# Reading a nanobody interface on a single-stranded DNA-binding protein

The target is a single-stranded DNA-binding protein from Cyanophyceae, possibly just one domain of it. The site spans a helix, nearby strands and loops, and the C-terminal tail. All structures and binding outcomes here come from computation, not measurement.

Target: MTWATVTVCGYVAAKPTIRHFERGTVLCSFPVYVNRRKTEGDEVPPLKFQVEIWGNQAETAMNLLDKGARTTVTGRLDEDHYTDKEGQPATALKIRFAEVLDYGVKPAEEPAPASA

Starting nanobody: QVQLVESGGGVVQPGRSLRLSCAASGSLSNFQLIGWYRQAPGKQRELVASIVTRNGRLNYADSVKGRFTISRDNSKNTMYLQMNSLKPEDTAVYYCYALLLVRRPSGGFDDYYYWGQGTQVTVSS

Numbering is sequential along each chain, not an antibody scheme. Mutations are always in the nanobody, and target residues are identified as such. Each variant is compared with the baseline, the best design so far.

## 1. S50Y + D111S

S50 in CDR2 grazes target N63, while D111 in CDR3 hydrogen-bonds to the target helix at Q57 and T60. What does S50Y + D111S do?

The predicted effect is negative, and the nanobody has no reliable placement. Serine may be too short to replace the aspartate's bonds, or tyrosine may crowd the helix.

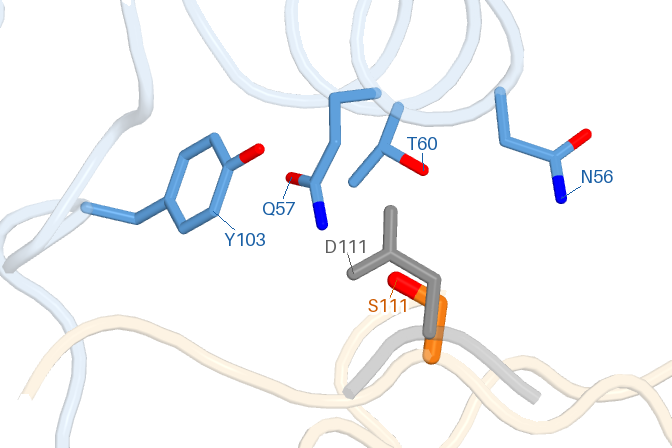
D111S near target Q57 and T60, with the old side chain gray, the new one orange and target residues blue. Here and below, any dashes link polar atoms that lie close in one sampled model; only those that persist from model to model count as bonds in the text.

## 2. L101F + Y112Q

In CDR3, L101 rests against target Y103 and shares a backbone hydrogen bond with target A108. Y112 has no lasting contact. How does L101F + Y112Q fare?

Its predicted effect is strongly negative, with no dependable binding geometry. A rigid ring may fit poorly where leucine sits, though Y112Q could contribute.

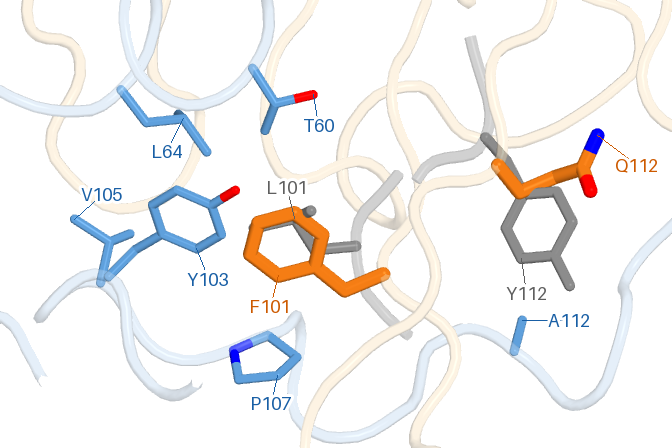
L101F + Y112Q near target Y103, P107 and A112.

## 3. R57W + D111L

R57 in CDR2 forms a salt bridge with target D66 and bonds to the target backbone at N63 and L64, despite the like charge of nearby target K15. D111 bonds to the helix. What follows from R57W + D111L?

A large negative effect is predicted, and the complex becomes uncertain. Both mutations trade a charged hydrogen-bonding group for a hydrophobic one, probably leaving polar partners unsatisfied.

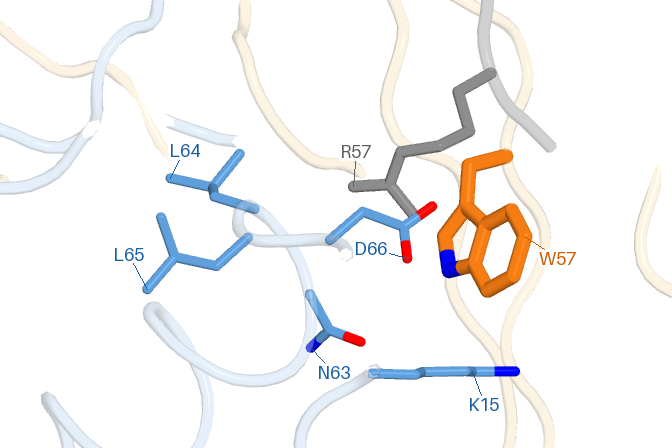
R57W near target K15, N63, L64 and D66.

## 4. L101Y + R104Y

L101 lies against target Y103, and R104 in CDR3 pairs with target E99. What happens with L101Y + R104Y?

The predicted effect is sharply negative, leaving no trustworthy pose. Tyrosine cannot keep the salt bridge and may be too bulky at 101.

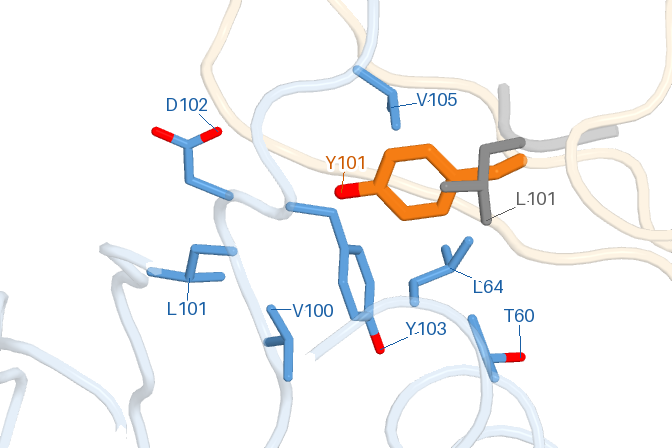
L101Y near target T60, L64 and Y103.

## 5. Q32Y + V102Y

Q32 in CDR1 touches target V105 and P107 and bonds to the backbone of target K106. V102 in CDR3 brushes the target tail from E110 to A112. How does Q32Y + V102Y compare?

It has a negative predicted effect, and its position on the target is unclear. Either tyrosine could disturb the tail, but no contacts are available to show which.

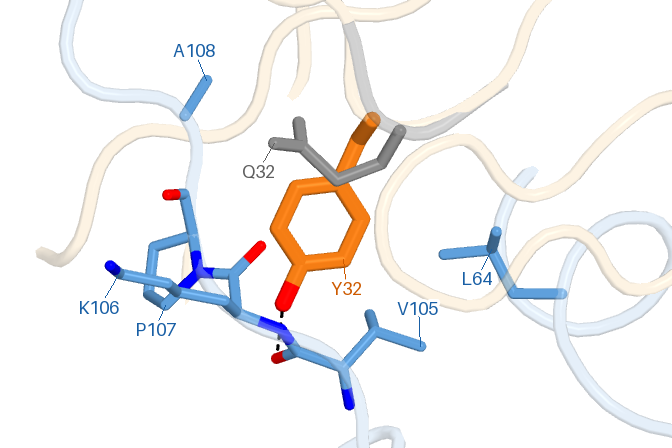
Q32Y near target V105, K106 and P107.

## 6. G107S + Y113W

In CDR3, G107 skims target E99 and L101, and Y113 hydrogen-bonds to target T60. What comes of G107S + Y113W?

The predicted effect is neutral, so the baseline stays. S107 remains peripheral, while W113 bonds to target N56 and T60 and leans on target E59. Tryptophan, another ring with a hydrogen-bond donor, seems to do tyrosine's job.

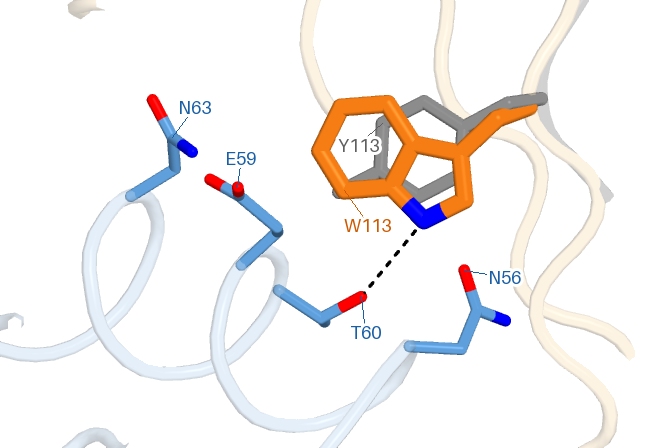
Y113W near target N56, E59 and T60.

## 7. L101S + F109R + Y113M

L101 and F109 in CDR3 both touch target Y103, with F109 also against target L101, D102 and P107. Y113 bonds to target T60. What does L101S + F109R + Y113M bring?

The predicted effect is heavily negative, and no convincing pose emerges. Small polar and charged side chains probably cover this largely hydrophobic patch badly, and methionine lacks tyrosine's hydroxyl.

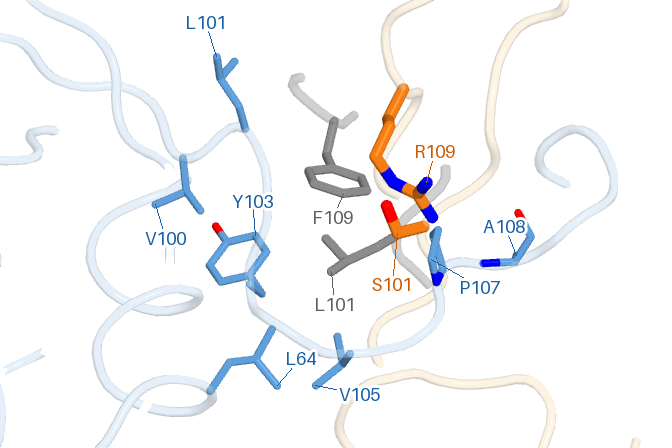
F109R + L101S, laid onto the baseline pose, near target L101, Y103 and P107.

## 8. Q32N + R54D + Y113K

Q32 bonds to the backbone of target K106. R54 in CDR2 bonds to that of target G104 and touches target V105, while Y113 engages target T60. How does Q32N + R54D + Y113K do?

The predicted effect is positive, making this the baseline. N32 meets target A108, and D54 lies along target V105 and K106, bonding to the latter's backbone. K113 bonds to target N56 and forms a salt bridge with target E59. Better charge matching is a plausible reason, though no mutation is isolated.

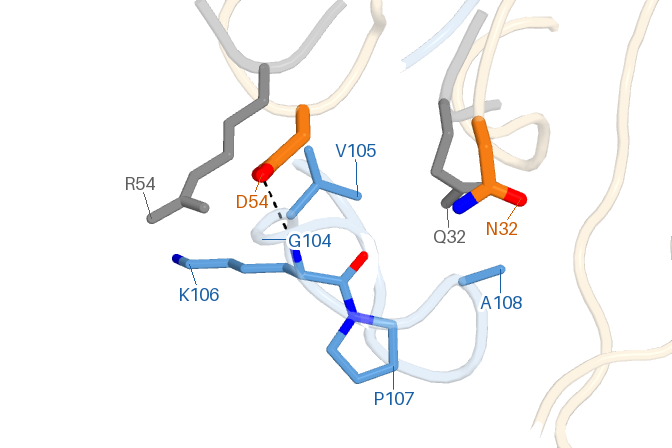
Q32N + R54D near target V105, K106 and A108.

## 9. N30L + N32W

In CDR1, N30 only grazes target A108, and N32 sits against it. What is the result of N30L + N32W?

A positive effect is predicted, and both mutations are carried forward. L30 meets target E109 and P111, while W32 covers target L64 and V105 through P107. Nanobody S27 and S29 also gain hydrogen bonds to the tail. The larger side chains probably bury more nonpolar surface.

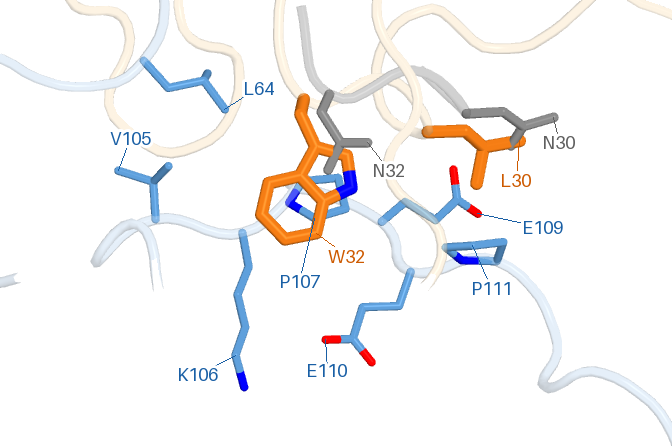
N32W + N30L near target L64, V105, P107 and P111.

## 10. L30N + S106G

L30 touches target E109 and P111, whereas S106 in CDR3 has no stable contact. What does L30N + S106G do?

The predicted effect is negligible, and the baseline is kept. N30 still reaches target P111, G106 stays free, and nanobody S27 loses its bond to target E109. This suggests that W32 mattered more than L30 in variant 9.

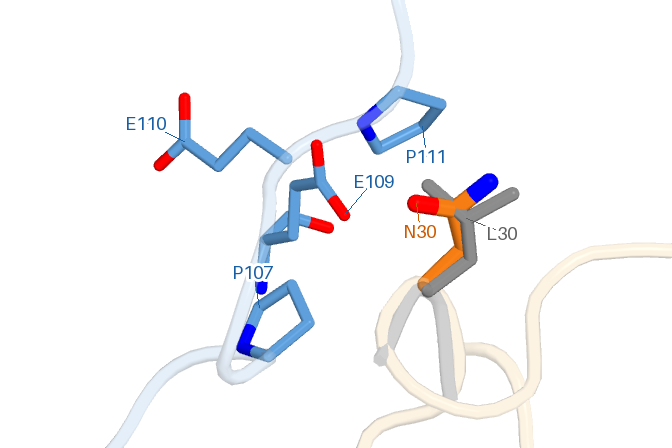
L30N near target E109 and P111.

## 11. L30F + D54W + N59Y

L30 and D54 lie along the target tail, D54 bonding to the backbone of target K106. N59 in CDR2 now has no steady partner. How does L30F + D54W + N59Y fare?

Here the predicted effect is negative. F30 touches target P111, W54 meets target P107, and Y59 just reaches target K15. The tail's bonds with position 54 and with nanobody S27 and S29 disappear, so the rings may displace it.

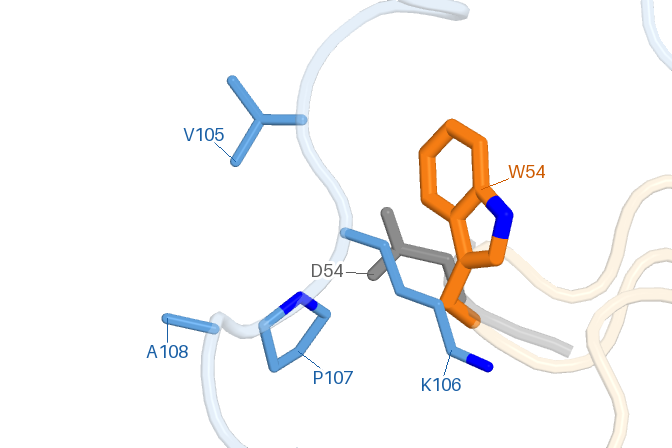
D54W near target V105, K106 and P107.

## 12. L33D + T53V

L33 in CDR1 nestles against target N63 and L64, and T53 in CDR2 lightly touches target K106 through A108. What follows from L33D + T53V?

The predicted effect is strongly negative, with the docking left unresolved. Burying a carboxylate against leucine is the likelier cost, though T53V is not tested alone.

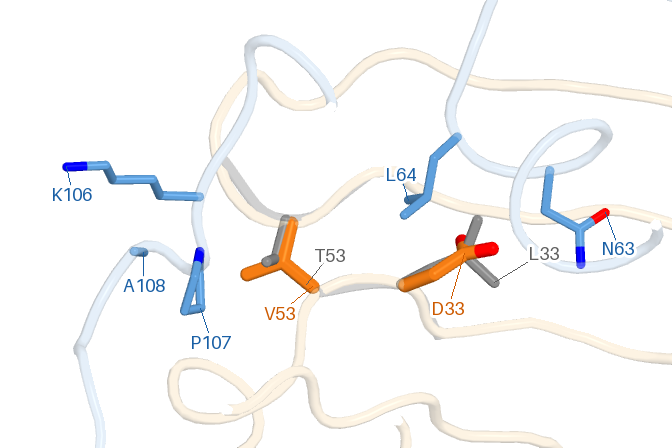
L33D + T53V, laid onto the baseline pose, near target N63, L64 and P107.

## 13. W32K + D54R

W32 spans target L64 and V105 through P107, while D54 contacts target V105 and K106. What happens with W32K + D54R?

The predicted effect is negative and large. K32 keeps only target L64, R54 hardly reaches the tail, and nanobody S27 and S29 lose their bonds to it. Added positive charge near target K106 may be unfavorable, although the starting design accommodates R54.

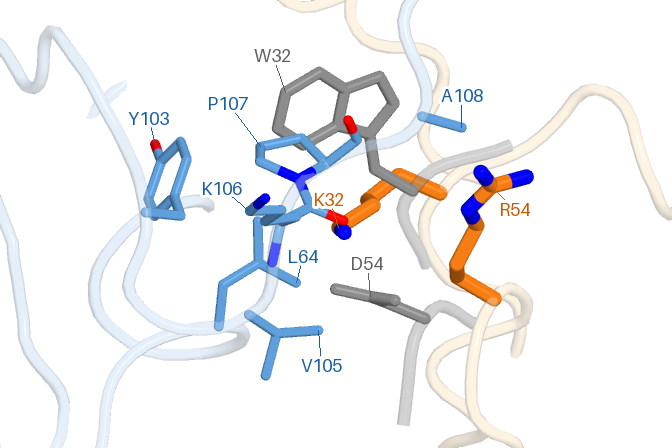
W32K + D54R near target L64, V105 and K106.

## 14. S29K + L99Y

S29 in CDR1 makes backbone bonds with target A108 and E109. L99 in CDR3 presses against target T60 and L64. How does S29K + L99Y compare?

A strongly negative effect is predicted, without a credible pose. Lysine could in principle keep backbone bonds, so tyrosine crowding the helix is the more natural suspect.

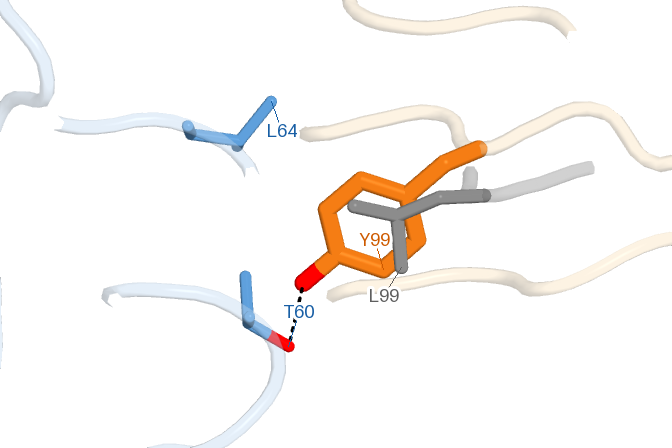
L99Y near target T60 and L64.

## 15. L101A + D111L + K113S

L101 touches target T60 and Y103, D111 bonds to target Q57 and T60, and K113 engages target N56 and E59. What comes of L101A + D111L + K113S?

The predicted effect is deeply negative, and the binding mode is undefined. Hydrophobic bulk, hydrogen-bonding groups and a salt bridge go together, probably undermining the hold on the helix.

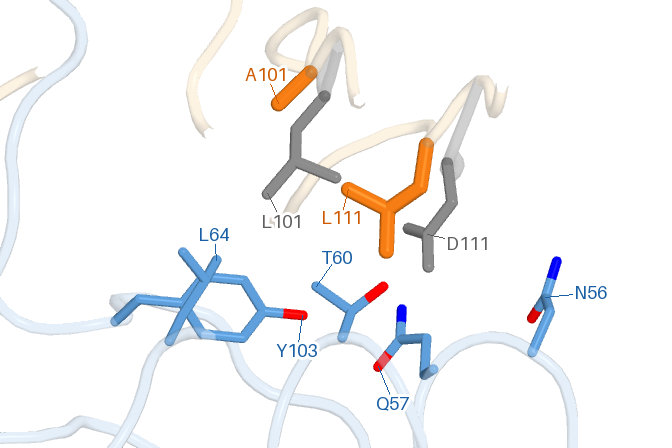
D111L + L101A near target Q57, T60 and Y103.

## 16. W32N + F109I

W32 covers target L64 and V105 through P107. F109 touches target L101 and Y103, and its backbone bonds to target Q57. What does W32N + F109I bring?

The predicted effect is positive, giving a new baseline. N32 touches target V105 and bonds to the backbone of target K106. I109 keeps phenylalanine's contacts and adds target P107. The pose shifts: nanobody S27 and S29 release the tail, while nanobody Q1 and V2 engage its far end. Since tryptophan accompanies the gain in variant 9, the preference at 32 probably depends on neighboring residues and pose.

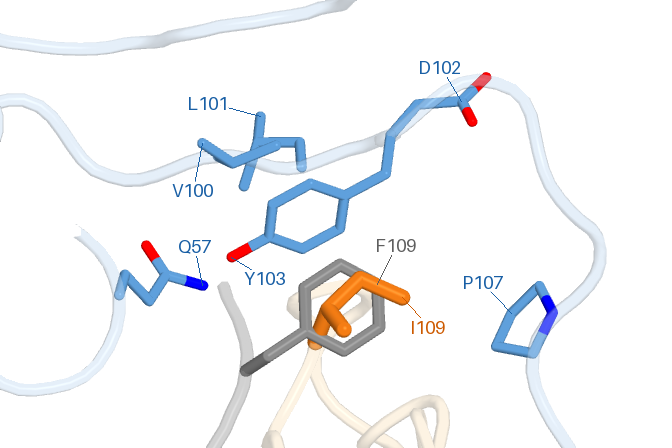
F109I near target L101, Y103 and P107.

## 17. V102R + Y112V

V102 and Y112 now both rest on target A112. What is the result of V102R + Y112V?

Its predicted effect is strongly negative. R102 only brushes target P107 and A108, V112 loses steady contact, and nanobody V2 and Q3 loosen their hold on target A116. The original pair probably provides a nonpolar seat for the tail.

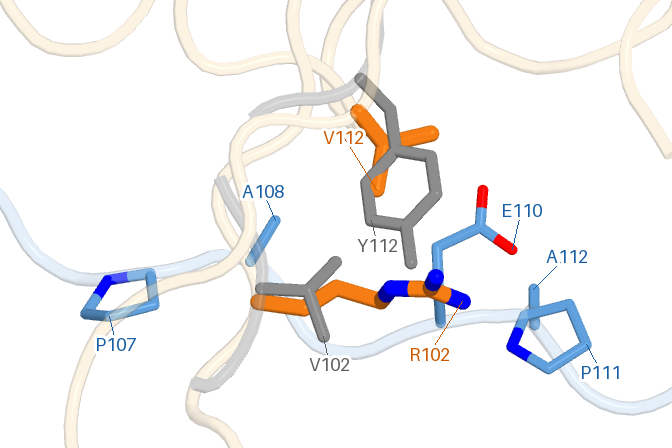
V102R + Y112V near target P107, A108 and A112.

## 18. I109F + K113F

I109 touches target L101, Y103 and P107, and K113 binds target N56 and E59. How does I109F + K113F do?

A large negative effect is predicted. F109 keeps its backbone bond to target Q57 but lies against only target Y103. F113 scarcely meets the helix, and nanobody Q1 and V2 lose tail contacts. Earlier baselines tolerate F109, so losing lysine's polar bonds may be the greater cost.

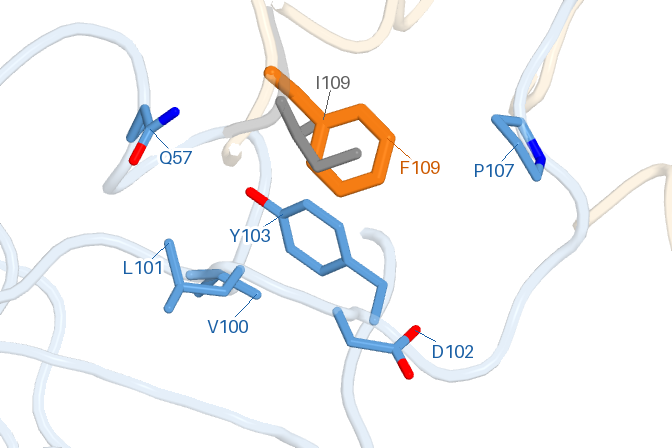
I109F near target L101, Y103 and P107.

## What this target wants from a binder

The best design is variant 16, which carries N30L + Q32N + R54D + F109I + Y113K relative to the start. Its predicted binding is far better, and its interface is modelled with confidence.

Final nanobody: QVQLVESGGGVVQPGRSLRLSCAASGSLSLFNLIGWYRQAPGKQRELVASIVTDNGRLNYADSVKGRFTISRDNSKNTMYLQMNSLKPEDTAVYYCYALLLVRRPSGGIDDYKYWGQGTQVTVSS

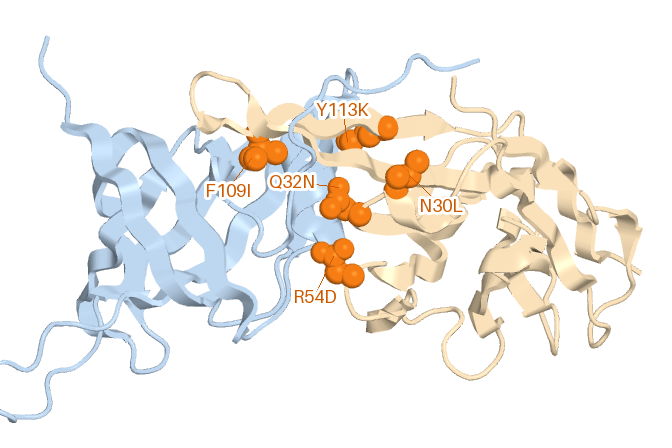
The final complex, with the target pale blue, the nanobody pale orange and side chains that differ from the start as orange spheres.

The predictions favor an aliphatic center, though mutations always come in groups, so single-position preferences are inferences. Nanobody L33, L99, L101 and I109 cover the patch formed by target T60, L64, L101, Y103 and P107. Every variant replacing one of these leucines is predicted to do worse, whether with a ring, a small residue or a charge.

Around that center, the predictions favor matched polar partners: nanobody K113 with target N56 and E59, D111 with target N56 and T60, R57 with target D66, and R104 with target E99. Hydrophobic replacements that cannot hydrogen-bond are best avoided here.

Along the tail, they favor backbone hydrogen bonds, including those from nanobody V2 and N32, and nonpolar support from V102 and Y112 at target A112. Position 32 accepts asparagine or tryptophan depending on context, while position 30 appears tolerant of leucine or asparagine. Added positive charge near target K106 looks unfavorable.